Researcher: The target is a transcriptional regulator from Erysipelotrichales, possibly a single domain of it: MVKIYQSFNDIPSIFESKLRIQLLSYLHVAPFTFSKLKKMCNYSDGKIVGQLNVLIKEGYITQKKEIVNNKPQSTYTISEFGNQQFIDYIEFIKKLK

The starting nanobody, numbered sequentially along its chain, is: QVQLQESGGGLVQAGGSLRLSCAASGSIVSDYPMGWYRQAPGKQRELVAAISRSGVIAYANSVKGRFTISRDNAANTVYLQMNSLKPEDTAVYYCNVQAPDRSGIYQEYWGQGTQVTVSS

Predicted complex (target, then binder):
């Protein structure tokens, strides 16, 4: 991947939230349900849902609703766009050291 | 109900240019993330270029410097300007948007695709 970040001003505002960075770090590895993301985050359900929705609206992640064992569940997956943006952000941060 | 219609594909010689268009209905292109993807025979569909709601743009490494994504909000259309085309760019190109369905759940919507063939 060619880096698109050359300065702090190039960093998208999506990365200004610790919770959004944390969620992307999980979803970069694998898809997760809301229940699993909730267990990995020390935030209220409403705050986690709110930040997942910001990521969805900006195209970083996708959501899939399913019925599993007669219960509705949402599974979240990082998009190709989101994955590329997260890697670029991490590579920029790594070069600051 | 979101509908996407791609156009602008065709046969072109290597080194040539094409401009793909994706006309949207049922949603406003500036409100939602949109992108161009391509699929060559026997290969997985891959991201070519995407633009977020806030205007953040990404390109696949293989097209950087040659392709440009843009939006025309007045025409409700997203474009992909493809310059310096190579035979490796031969694929069906798909437009994509993430937008809410009737229940408010964001879904991916895809166009039918437009064929781009680059001869050597």
């Amino acid at each position: 991947m060619v880096k698109i970040y050359q300065s702090f001003n190039d960093i998208p505002s999506i990365f200004e939230s610790k919770l959004r960075i944390q969620l992307l770090s999980y979803l970069h590895v694998a898809p997760f349900t809301f229940s699993k993301l909730k267990k990995m985050c020390n935030y209220s359900d409403g705050k986690i849902v709110g930040q997942l929705n910001v990521l969805i609206k900006e195209g970083y992640i996708t959501q899939k609703k399913e019925i599993v064992n007669n219960k509705p569940q949402s599974t979240y997956t990082i998009s190709e766009f989101g994955n590329q943006q997260f890697i670029d952000y991490i590579e920029f941060i790594k070069k600051l050291k | 109900q979101v509908q996407l219609q791609e156009s602008g594909g065709g046969l072109v010689q290597a080194g040539g240019s094409l401009r793909l268009s994706c006309a949207a209905s049922g949603s406003i292109v500036s409100d939602y993330p949109m992108g161009w993807y391509r699929q060559a025979p026997g290969k997985q569909r891959e991201l070519v270029a995407a633009i977020s709601r806030s205007g953040v743009i990404a390109y696949a490494n293989s097209v950087k410097g040659r392709f440009t994504i843009s939006r025309d909000n007045a025409a409700n259309t997203v474009y992909l300007q493809m310059n310096s085309l190579k035979p490796e760019d031969t694929a069906v190109y798909y437009c994509n948007v993430q937008a809410p369905d009737r229940s408010g759940i964001y879904q991916e919507y895809w166009g039918q695709g437009t064929q781009v063939t680059v001869s050597s």

Modeller: All structures and binding outcomes here are computed, not measured.

Researcher: What happens with Arg53 to Leu, in the binder's CDR2?

Modeller: Computed binding goes down sharply. Arg53 only grazes the target's Lys57 and Glu58, yet leucine leaves no reliable binding arrangement. A hydrophobic group may suit that charged patch poorly.

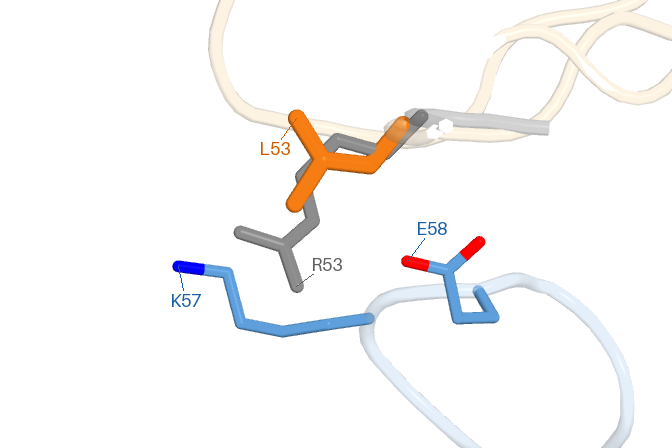
Arg53 to Leu near Lys57 and Glu58, with the old side chain gray, the new one orange and target residues blue. Dashes in these pictures mark polar contacts in a single prediction; only those that persist from model to model count as bonds in the text.

Researcher: And Ser52 to Tyr in CDR2, with Tyr106 to Leu in CDR3?

Modeller: This design ranks far lower and cannot be placed confidently. Originally, Ser52 hydrogen-bonds to the target's Glu58 and touches its Phe81, while Tyr106 lies against its Ile56 and Lys57. Either swap could be responsible.

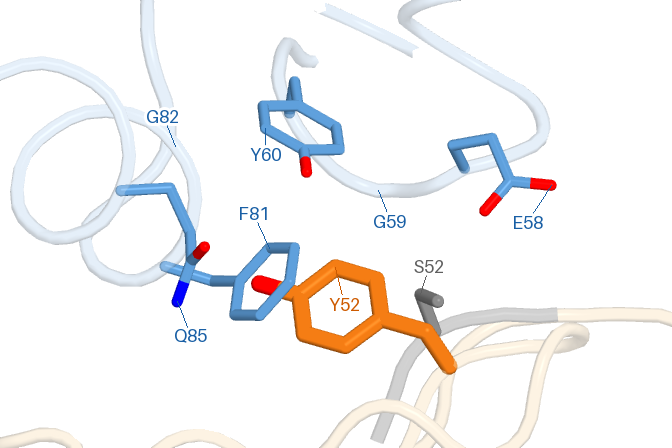
Ser52 to Tyr, overlaid on the earlier design's pose, near target Glu58 and Phe81.

Researcher: What about Pro33 to Leu, in CDR1?

Modeller: Predicted binding is improved, and this becomes the template, the design that further swaps build on. Proline touches the target's Lys57, Glu58 and Gly59; leucine keeps Gly59 and reaches Phe81. That hydrophobic contact apparently outweighs losses elsewhere, including hydrogen bonds involving the backbone at the binder's Ser54 and the target's Ile61.

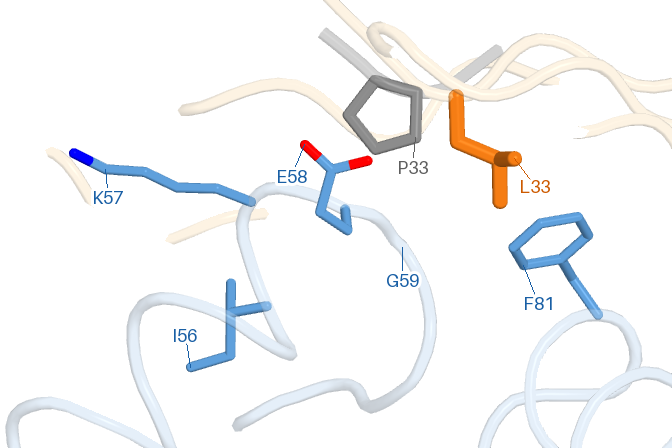
Pro33 to Leu beside target Gly59 and Phe81.

Researcher: Ala58 to Asn, in CDR2?

Modeller: It ranks lower. Asparagine keeps alanine's contact with the target's Phe81, adds Gln84 and hydrogen-bonds to Gln85. Those gains don't explain the drop, though burying a polar amide beside an aromatic ring may be costly.

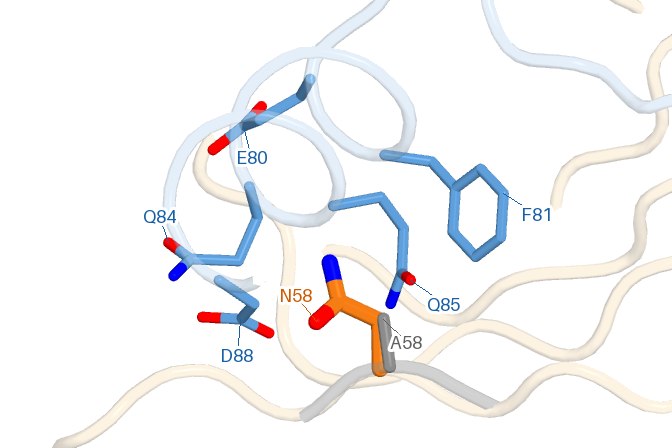
Ala58 to Asn near target Phe81, Gln84 and Gln85.

Researcher: How do Ser54 to Thr and Tyr59 to Thr fare together in CDR2?

Modeller: Predicted binding is essentially unchanged, so the template stays. Thr54 loses serine's hydrogen bond to the target's Glu58, while position 59 goes from brushing its Gln84 to a backbone hydrogen bond with it. The effects may cancel.

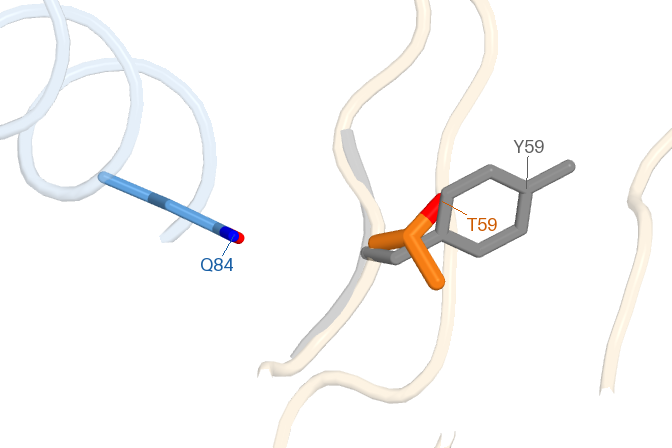
Tyr59 to Thr beside target Gln84.

Researcher: Arg53 to Gln?

Modeller: That is expected to reduce affinity. In this template, arginine rests against the target's Lys57 and Glu58, forming a salt bridge with the latter. Neutral glutamine keeps only the Lys57 contact, so the lost charge pairing is a plausible cause.

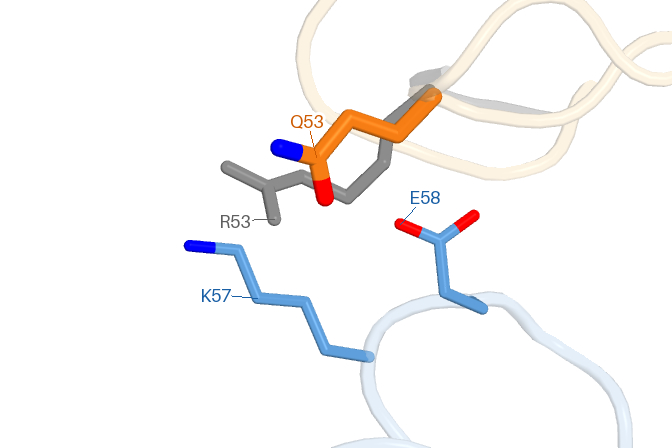
Arg53 to Gln near target Lys57 and Glu58.

Researcher: Leu33 to Met, together with Ile105 to Leu in CDR3?

Modeller: Computed binding goes down. Position 33 still meets the target's Gly59 and Phe81, and position 105 its Lys65, so the contacts offer no explanation.

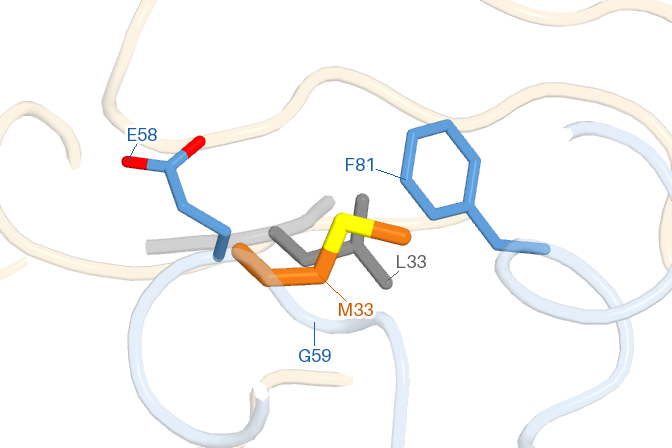
Leu33 to Met near target Gly59 and Phe81.

Researcher: Arg53 to Ser with Tyr59 to Leu?

Modeller: The pair ranks lower. Short Ser53 loses the salt bridge and hardly reaches the target's Glu58, while Leu59 is as peripheral as the tyrosine. The binder's Ser52 also loses its Phe81 contact, and Ser54 its hydrogen bond to Glu58. The loop seems to loosen, though neither swap is isolated.

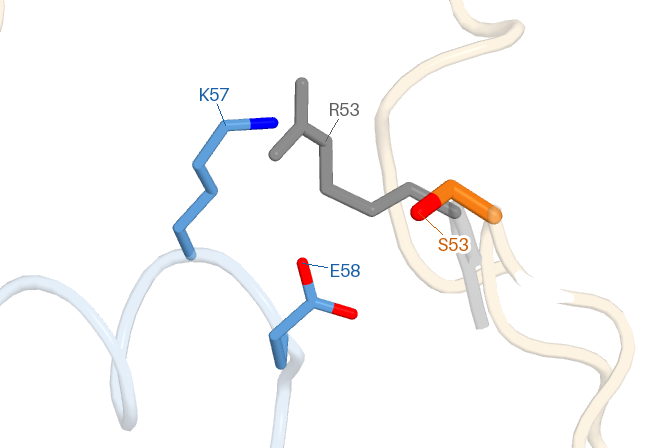
Arg53 to Ser near target Lys57 and Glu58.

Researcher: Ile57 to Trp, also in CDR2?

Modeller: Predicted binding is greatly reduced. Isoleucine only skims the target's Gln85, but tryptophan yields no dependable complex. The contacts don't say why; its bulk may disturb the loop.

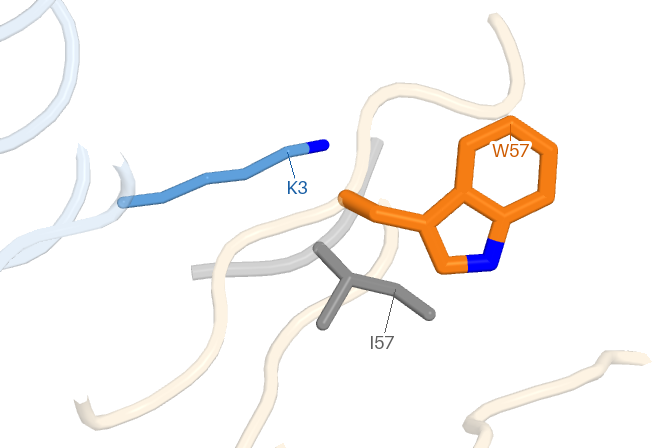
Ile57 to Trp, shown with target Lys3.

Researcher: Ser52 to Lys, plus Gln98 to Thr in CDR3?

Modeller: Computed binding falls steeply, with no clear docking position. In the template, Ser52 sits against the target's Phe81, and Gln98 lightly touches its Gly59, Ile61, Thr62 and Ser79. Lysine may be too long there, but the swaps cannot be separated.

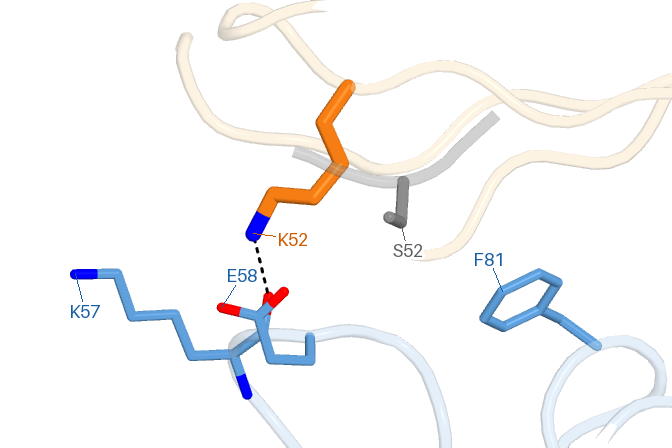
Ser52 to Lys near target Lys57, Glu58 and Phe81.

Researcher: What does Ile105 to Leu do alone?

Modeller: It ranks about level and isn't kept. Leucine retains the contact with the target's Lys65 and adds Gln63. This suggests that Met33 caused the earlier paired drop, perhaps by fitting less well than leucine.

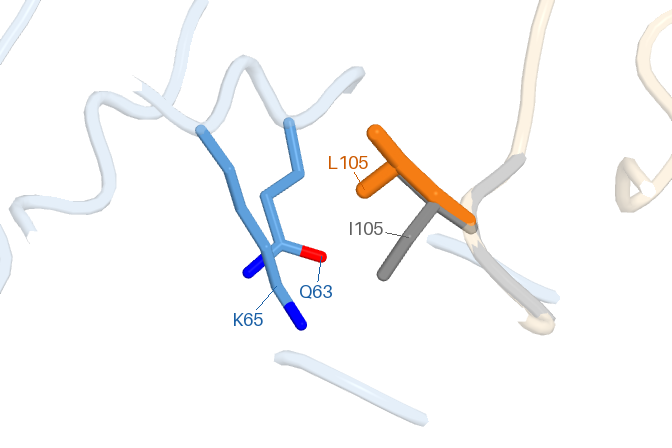
Ile105 to Leu beside target Gln63 and Lys65.

Researcher: And Ile105 to Val?

Modeller: Again, predicted binding is about unchanged, and the template stands. The shorter valine nearly loses touch with the target's Lys65, so that contact probably contributes little.

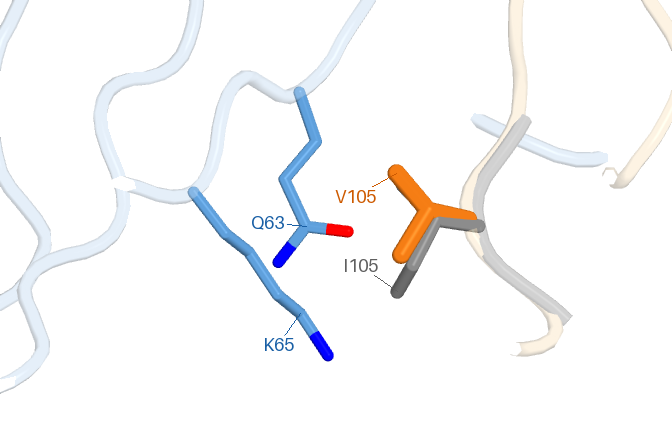
Ile105 to Val near target Gln63 and Lys65.

Researcher: Ser52 to Thr?

Modeller: This is expected to reduce affinity severely. Threonine keeps a hydroxyl and adds just a methyl group, yet no trustworthy complex emerges. Space where serine meets the target's Phe81 appears very tight.

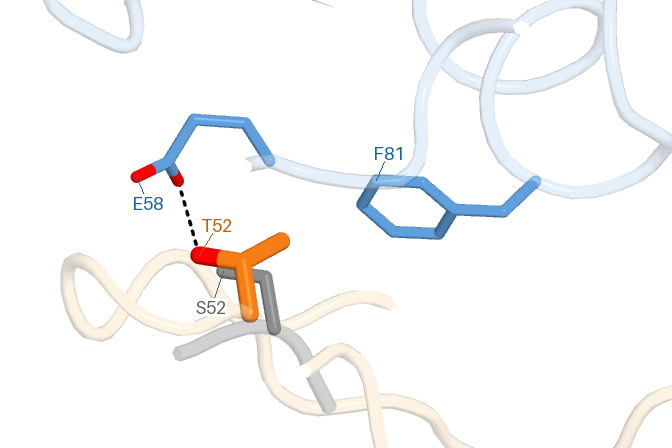
Ser52 to Thr near target Glu58 and Phe81.

Researcher: Gln98 to Phe?

Modeller: Computed binding goes up, making this the new template. Glutamine's glancing contacts give way to a ring lying against the target's Ile56, Gly59 and Thr62, plausibly covering nonpolar surface that the amide left unused. The binder's Val56 and Ala58 also gain contact with the target's Gln85, and Ala58 with Gln84.

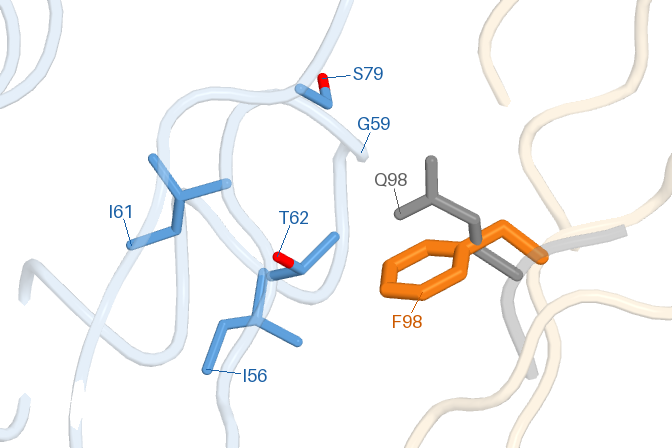
Gln98 to Phe among target Ile56, Gly59, Ile61, Thr62 and Ser79.

Researcher: Ser52 to Gly?

Modeller: The design ranks far lower. Unlike serine against Phe81, glycine keeps no lasting hold on the target. The hydrogen bonds from the binder's Ser54 to Glu58 and its Asn61 to Gln84 disappear, as does Ala58's contact with Gln85. Smallness is apparently not enough; serine may also steady the loop.

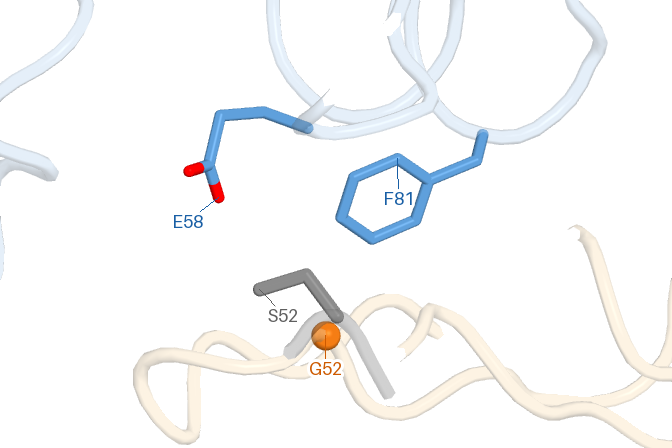
Ser52 to Gly near target Glu58 and Phe81.

Researcher: Arg53 to Lys?

Modeller: Predicted binding is reduced. Arginine touches both the target's Glu58 and its like-charged Lys57, whereas lysine touches only Glu58. The binder's Ile105 also loses its Lys65 contact, and Tyr59 shifts from the target's Ile4 to Val2. Since the charge is preserved, arginine's reach and flat guanidinium group probably matter too.

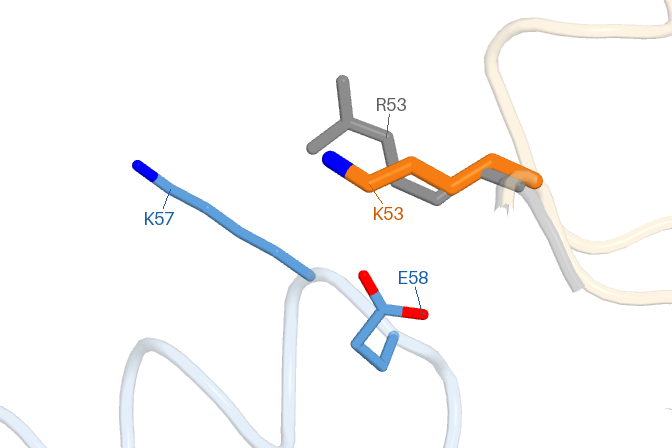
Arg53 to Lys near target Lys57 and Glu58.

Researcher: Ser52 to Thr combined with Tyr59 to Pro?

Modeller: Computed binding drops heavily. The template has Ser52 against the target's Phe81 and Tyr59 against its Ile4, while this variant finds no convincing placement. Thr52 alone did likewise, so proline's effect is unknown.

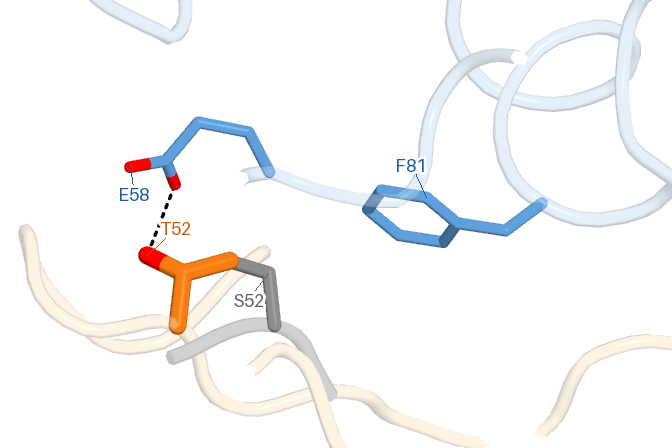
Ser52 to Thr beside target Glu58 and Phe81.

Researcher: Arg102 to Pro with Ile105 to Leu, both in CDR3?

Modeller: Together they are expected to enhance affinity, and both enter the template. Leu105 adds the target's Gln63 to the existing Lys65 contact, while neither residue at 102 consistently touches the target. Leu105 alone made little difference, hinting that proline helps, perhaps by stiffening the loop. That comparison predates Phe98, however, so the credit is uncertain.

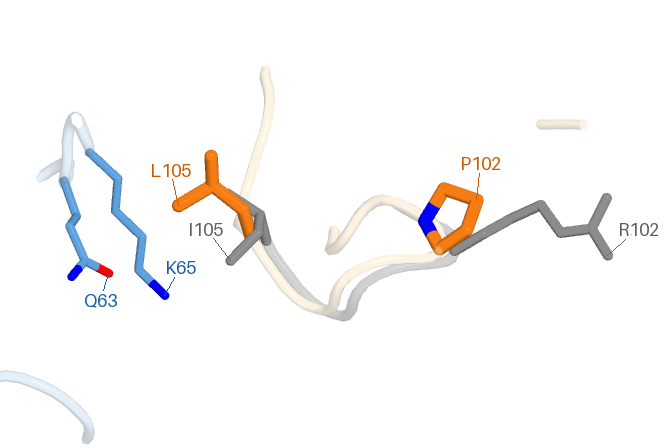
Ile105 to Leu and Arg102 to Pro, with target Gln63 and Lys65.

Researcher: Ser52 to Val?

Modeller: It ranks much lower, without a credible bound arrangement. Valine branches like threonine and lacks a hydroxyl, so it probably cannot fit where serine meets the target's Phe81.

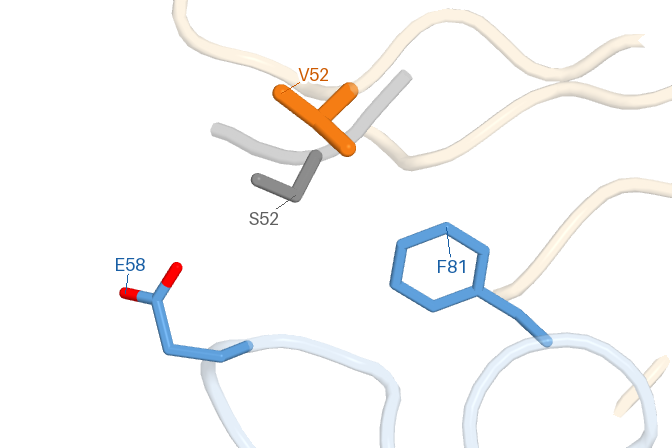
Ser52 to Val near target Glu58 and Phe81.

Researcher: Which design is best overall?

Modeller: The one carrying Pro33 to Leu, Gln98 to Phe, Arg102 to Pro and Ile105 to Leu. It ranks far above the start, with a confidently predicted interface: QVQLQESGGGLVQAGGSLRLSCAASGSIVSDYLMGWYRQAPGKQRELVAAISRSGVIAYANSVKGRFTISRDNAANTVYLQMNSLKPEDTAVYYCNVFAPDPSGLYQEYWGQGTQVTVSS

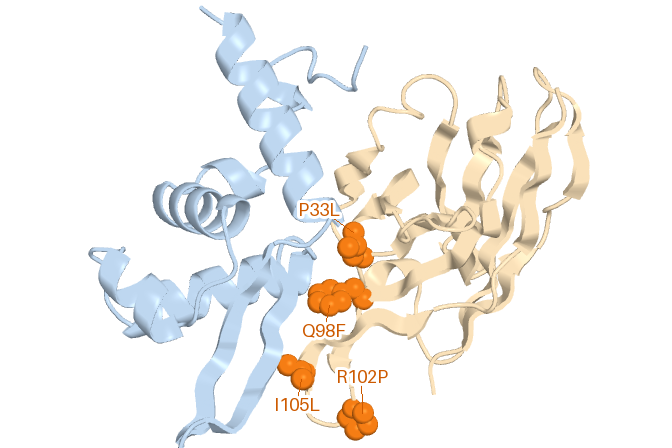
The final complex, with the target pale blue, the binder pale orange and side chains that differ from the start as orange spheres.

Researcher: What does this target want from a binder?

Modeller: The predictions favor small or hydrophobic side chains around the target's Phe81, supplied by the binder's Leu33, Ala50, Ser52, Val56 and Ala58. They also favor an aromatic ring at binder position 98, covering the target's Ile56, Gly59 and Thr62, with Tyr106 against its Ile56 and Lys57.

On the polar side, the target's Glu58 takes a salt bridge from Arg53 and a hydrogen bond from Ser54. Framework residues Leu47 and Asn61 add hydrogen bonds to the target's Glu80 and Gln84, the former through backbone. Binder position 105 tolerates isoleucine, leucine or valine, and proline at 102, paired with Leu105, may help indirectly.

Above all, the predictions argue against replacing the binder's Ser52, whether with something larger or smaller. They also disfavor giving up Arg53, even for lysine, and introducing Trp57, Asn58 or probably Met33.